# Designing a minibinder for a Streptomyces STAS domain protein

The target is a STAS domain-containing protein from Streptomyces.

Target sequence: MAFDISLGINGSTTVVRLEGELNDREVQSLRRVVDQAVAQGPRRLVVDVHALDALVPAGLRCLAFAQQHLPATSHIVIEGASPVLHDRLRLAGLDRSMTIVVRDEQLVGV

Starting binder: DPLAGLFVVRLEADNGNFLMVLSKSKESFVAKVKEFVSKQPVTVERLRRALEKARRLNPALTEADIEEILGVARAR

A model of the two together, with the target as the first chain:
Amino acid sequence: MAFDISLGINGSTTVVRLEGELNDREVQSLRRVVDQAVAQGPRRLVVDVHALDALVPAGLRCLAFAQQHLPATSHIVIEGASPVLHDRLRLAGLDRSMTIVVRDEQLVGV
Amino acid sequence: DPLAGLFVVRLEADNGNFLMVLSKSKESFVAKVKEFVSKQPVTVERLRRALEKARRLNPALTEADIEEILGVARAR
């Protein structure tokens, strides 16, 4: 999967879309985008991860950084989280402060 | 170099809406910029400057790609 990060700002909502694999080489790019998103001071930050295949631990720390640097009145939504990402967010305790919407996987019967 | 091989742009529309793209895919980059430009008030002059900067960072973004995107802005 090709790496892709995009940021769109529309009024008080900011959307960060993550696609492909975000390994250690891409963490600085992610941090740059997160810094820009936080600087906008959005009332709502949506992190769209429907097309995200992999995220290294340093990438998870970038998401934690966003939470730490936005006011408590800001709402962070992770949309389209894989089961693995969901578990990692839970282990980091971020599910207490973020709304996590798990990816609708039309996976497999038994 | 964290930007090596990426297509990178930052665009601000006249209404304050904003786009930033960092992508390894030229096709994804072009599509995302065209969509933003189709819906947002970005001047052709500002768009050209931003795309020329993107091309300096990654020459795989061609003049034809830039003209394709500018065509969307002109058609609004």

Every structure and outcome here is a computed prediction, with nothing measured in a lab.

Trial 1. With the binder swaps N17->T, F18->M and K24->Y, predicted affinity holds about level, so the starting design remains the baseline. On the binder's second strand, T17 only brushes target N10, while M18 keeps the backbone hydrogen bond to target I9 but loses packing against L7 and Q36. In the following loop, Y24 trades a salt bridge with target E26 for packing and removes a positive charge near target R25. Gains and losses may cancel.

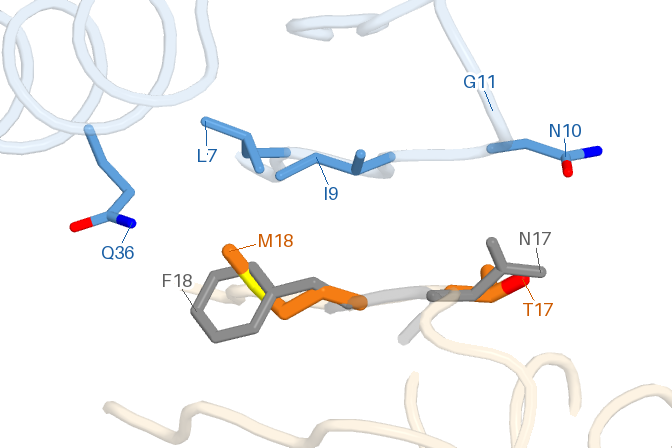
F18->M and N17->T near target L7, I9, N10 and Q36, with old side chains gray, new ones orange and target residues blue. Throughout, dashed lines are the polar contacts of just the one model drawn; only those that persist from model to model count as bonds in the text.

Trial 2. Predicted affinity falls with M20->F and V21->A. Baseline M20 lies against target L7, V33 and Q36, while binder V21 grazes target D4, I5 and S6. The variant cannot be placed reliably on the target, leaving the responsible swap unclear.

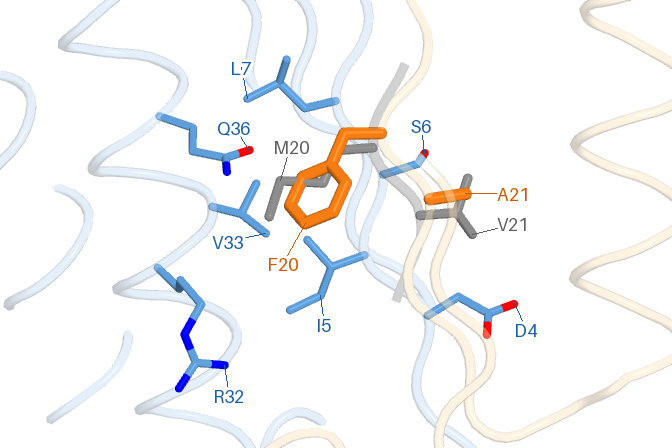
M20->F and V21->A beside target D4 through L7, V33 and Q36.

Trial 3. N17->D, S23->F and S28->Q go in together, and predicted affinity falls sharply. Both baseline serines hydrogen-bond to target D4. No dependable binding arrangement emerges, but losing two small hydroxyl donors around this carboxylate is a plausible cause.

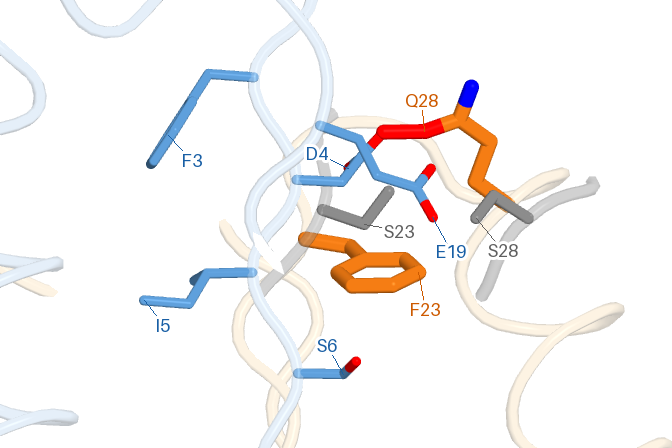
S23->F and S28->Q around target F3, D4 and S6.

Trial 4. The pair N17->L and M20->Q brings a steep fall in predicted affinity. A polar amide may be a poor substitute for methionine against target L7 and V33, and leucine may not suit polar target N10. The binder's placement is too uncertain to tell.

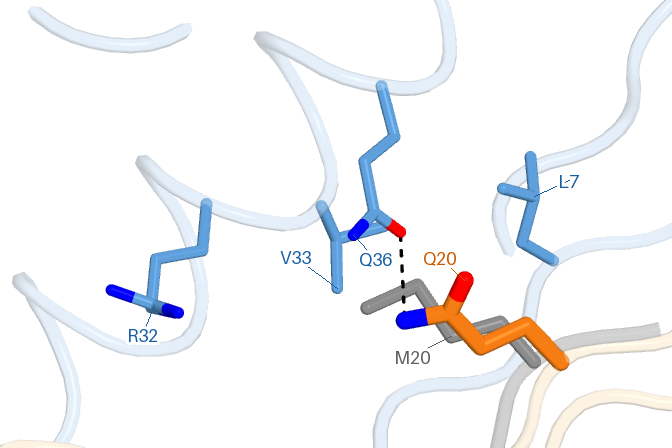
M20->Q near target L7, R32, V33 and Q36.

Trial 5. After L3->T, S23->Y and K32->D, predicted affinity falls far below the baseline. Binder K32, on the first helix, forms salt bridges with target D4 and E19, which would probably repel aspartate. The swaps also replace a serine bonded to target D4 and a loop leucine resting on target R32. The new contacts cannot be assigned.

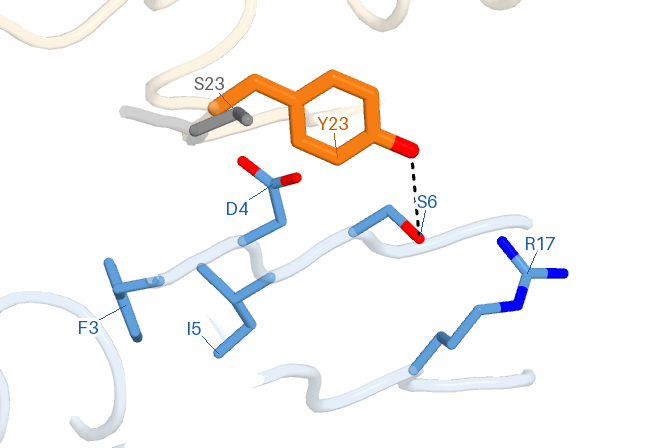
S23->Y beside target F3, D4, S6 and R17.

Trial 6. Predicted affinity rises with E12->R alone. On the binder's first strand, glutamate makes no steady target contact, whereas arginine just reaches target Q40. Binder N17 also gains a hydrogen bond to target N10. So light a touch from arginine explains little, and the benefit may be indirect. R12 joins the baseline.

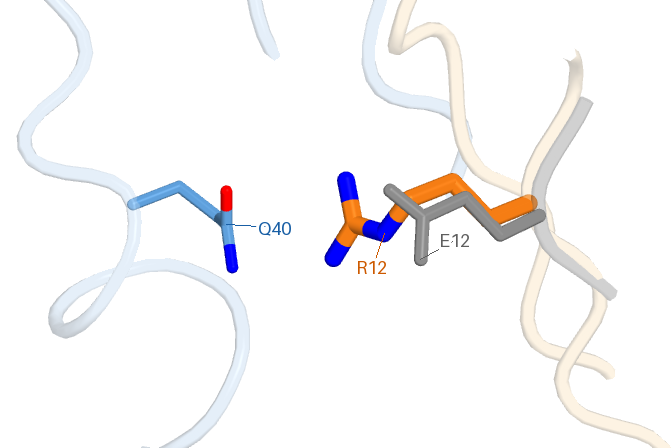
E12->R near target Q40.

Trial 7. F18->L leaves predicted affinity about unchanged. Leucine keeps the backbone bond to target I9 and the packing against I9 and Q36, losing only target L7. The aromatic ring appears dispensable, though the baseline retains F18.

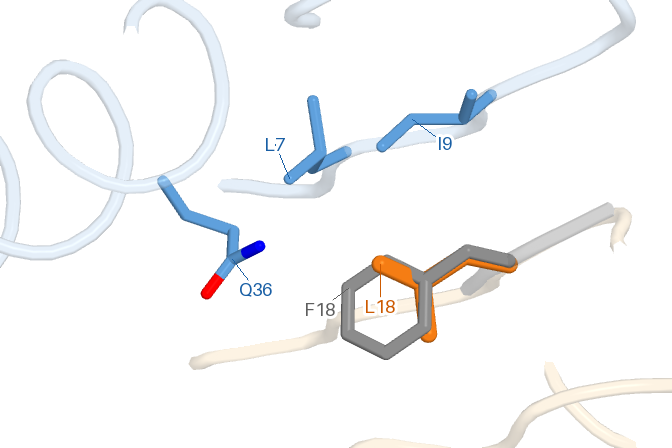
F18->L beside target L7, I9 and Q36.

Trial 8. When F18->E accompanies M20->F, predicted affinity falls. Binder F20 preserves methionine's contacts, but E18 loses target L7 and Q36. Elsewhere, binder P2 leaves target Q28, and binder N17 loses its hydrogen bond to target N10. A charge beside the hydrophobic target L7 and I9 is a likely liability.

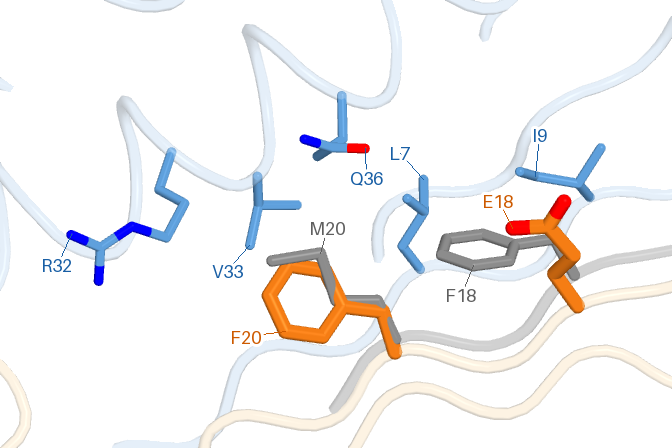
M20->F and F18->E near target L7, I9, V33 and Q36.

Trial 9. With the single swap K32->Q, predicted affinity falls. Glutamine hydrogen-bonds to target D4 and S6 but gives up lysine's salt bridges to D4 and E19. In this setting, the neutral bonds apparently fail to repay the lost charge attraction.

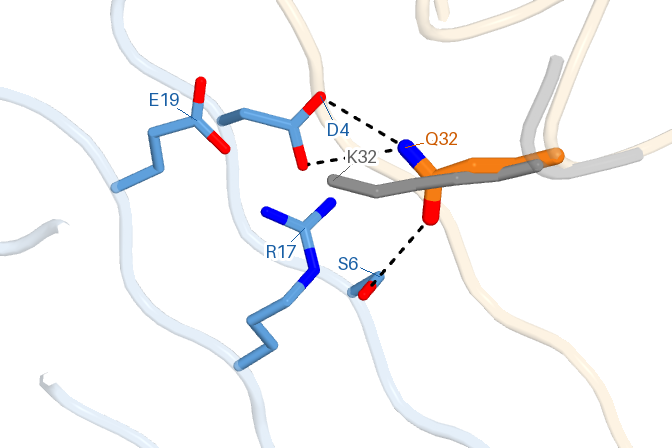
K32->Q among target D4, S6, R17 and E19.

Trial 10. Combining L6->F with R12->E makes predicted affinity fall steeply. Baseline L6 sits in a loop against target F3, and the variant has no trustworthy placement. Undoing the arginine swap probably costs something, but the starting design forms a modelled interface with E12, so the larger ring may also fit poorly.

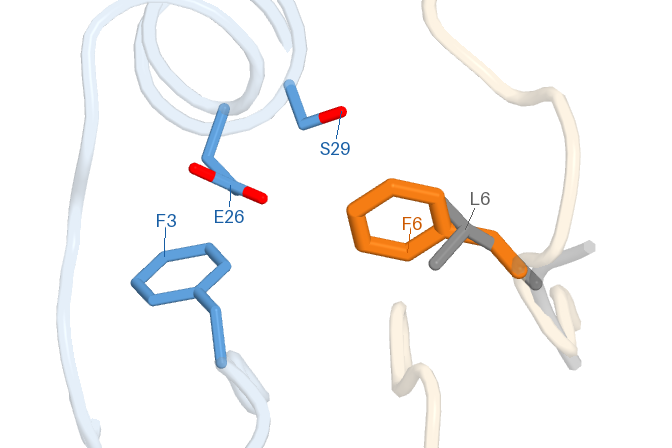
L6->F near target F3, E26 and S29.

Trial 11. Predicted affinity falls a long way with N17->I, M20->Y and K32->N. Isoleucine cannot make the side-chain hydrogen bonds available to binder N17 near target N10 and G11. Tyrosine brings a hydroxyl toward a largely hydrophobic patch, and asparagine removes lysine's salt bridges. With the complex uncertain, any of these could matter.

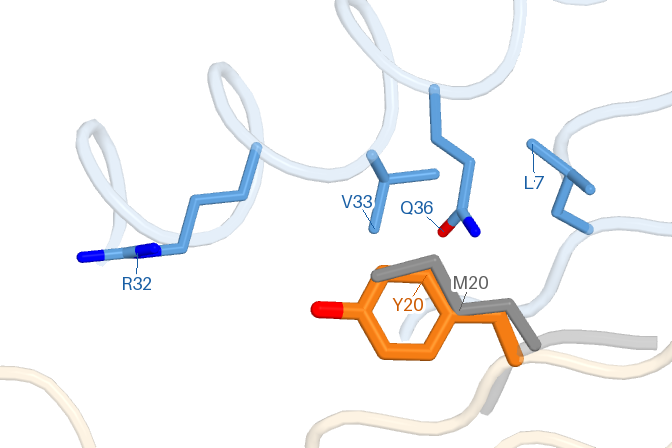
M20->Y beside target L7, R32, V33 and Q36.

Trial 12. L3->E, F18->L and K32->Q go in together, and predicted affinity rises. Binder E3 turns a glancing contact with target R32 into a salt bridge. Binder L18 holds target I9 and Q36, while binder Q32 replaces its salt bridges with hydrogen bonds to target D4, S6 and R17. Since F18->L alone is neutral and K32->Q alone is unfavorable, the new salt bridge may help, although L3->E is never tested alone. All three enter the baseline.

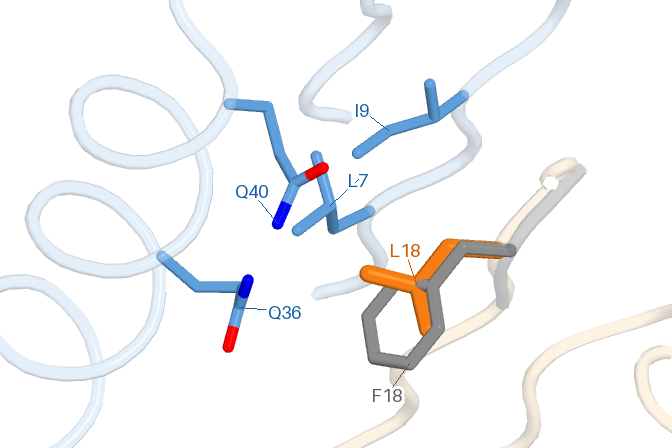
F18->L near target L7, I9, Q36 and Q40.

Trial 13. With R10->K and M20->F, predicted affinity rises. On the binder's first strand, K10 keeps arginine's hydrogen bond to target Q36. Binder F20 retains the backbone bond to target L7 and contact with R32 and Q36, while its packing shifts from L7 to V33. The ring may fit well against this target helix, but it also appears in the falls of trials 2 and 8, so credit belongs to the pair. Both swaps carry forward.

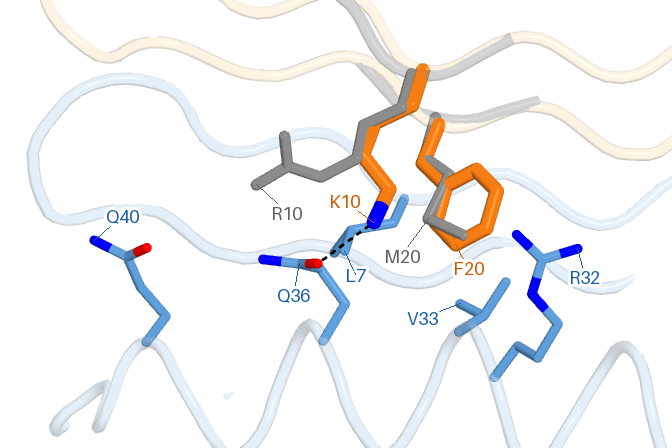
M20->F and R10->K near target L7, R32, V33 and Q36.

Trial 14. The swaps D1->R, L18->F and L19->R produce a large fall in predicted affinity. Baseline D1 lies at the edge of target R25, where arginine could be repelled, and baseline L19 skims target L7. Given the earlier tolerance of F18, the added charges are the likelier culprits, though no reliable complex confirms this.

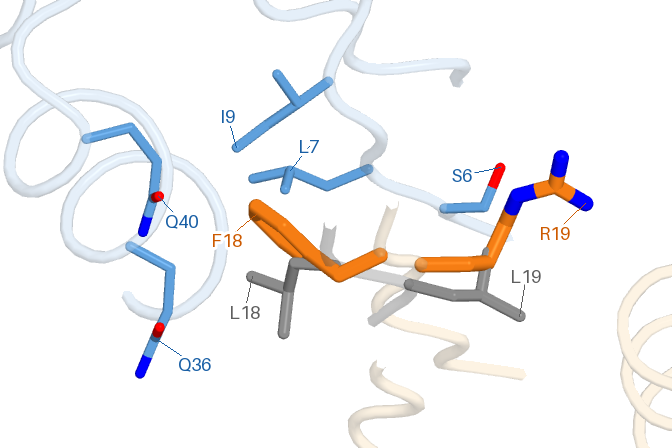
L18->F and L19->R beside target S6, L7, I9 and Q36.

Trial 15. Predicted affinity falls heavily with L18->E and K53->N. Binder E18 keeps target I9 but loses Q36, and packing also disappears between binder N17 and target I9, and between binder L22 and target S29. Position 53, on the binder's second helix, has no steady target contact in either form. As in trial 8, suspicion rests on the glutamate.

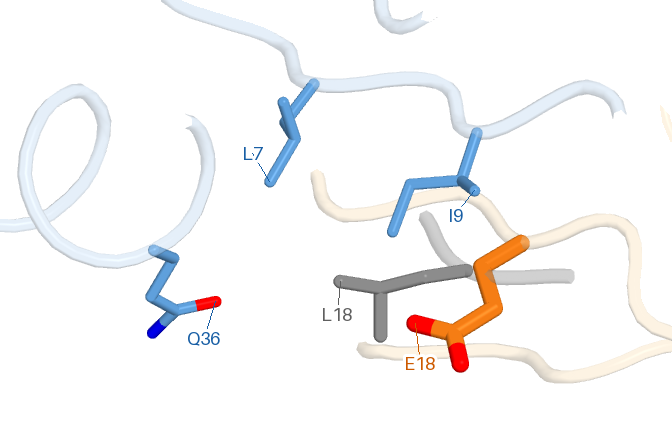
L18->E near target L7, I9 and Q36.

Trial 16. After V21->T and S23->I, predicted affinity falls sharply. Baseline V21 makes only slight contact with target I5 and S6, whereas binder S23 gives target D4 a hydrogen bond that isoleucine's side chain cannot supply. That loss is a plausible cause, though the variant's position on the target is unresolved.

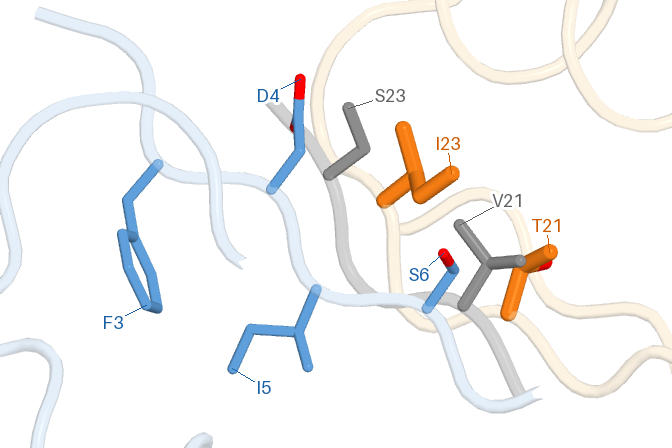
S23->I and V21->T beside target F3, D4, I5 and S6.

The best design comes from trial 13 and carries L3->E, R10->K, E12->R, F18->L, M20->F and K32->Q. Its predicted affinity is far above the starting design's, and its interface is modelled with confidence.

Final binder: DPEAGLFVVKLRADNGNLLFVLSKSKESFVAQVKEFVSKQPVTVERLRRALEKARRLNPALTEADIEEILGVARAR

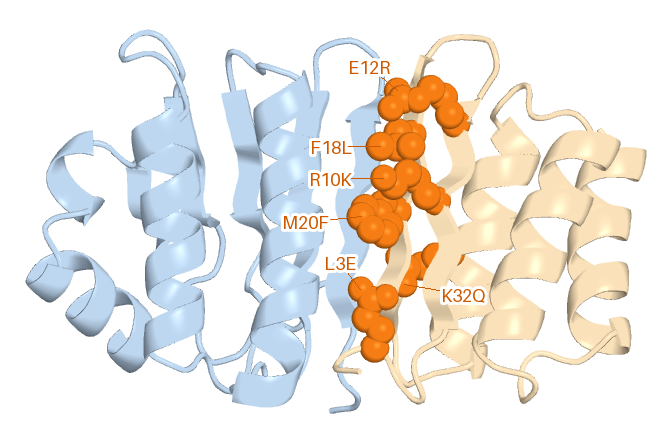
The final complex, with the target pale blue, the binder pale orange and side chains that differ from the start as orange spheres.

The predictions favor a binder that pairs with the target's strand, with backbone hydrogen bonds from binder positions 18, 20, 22 and 24 to target I9, L7, I5 and F3. Along that strand they favor hydrophobic side chains: leucine or phenylalanine at 18, and phenylalanine at 20 when accompanied by K10. Binder L6 and L22 add packing against target F3 and S29.

Around this core, the favored contacts are polar. Binder S23 and S28 bond to target D4, binder N17 meets target N10 and G11, and binder E3 and K24 pair with target R32 and E26. Arginine is preferred over glutamate at binder position 12, while glutamine at 32 succeeds only alongside E3 and L18. The predictions argue against bulky replacements for binder S23, glutamate at 18, aspartate at 32 and arginines at 1 and 19, though each warning comes from swaps made in combination.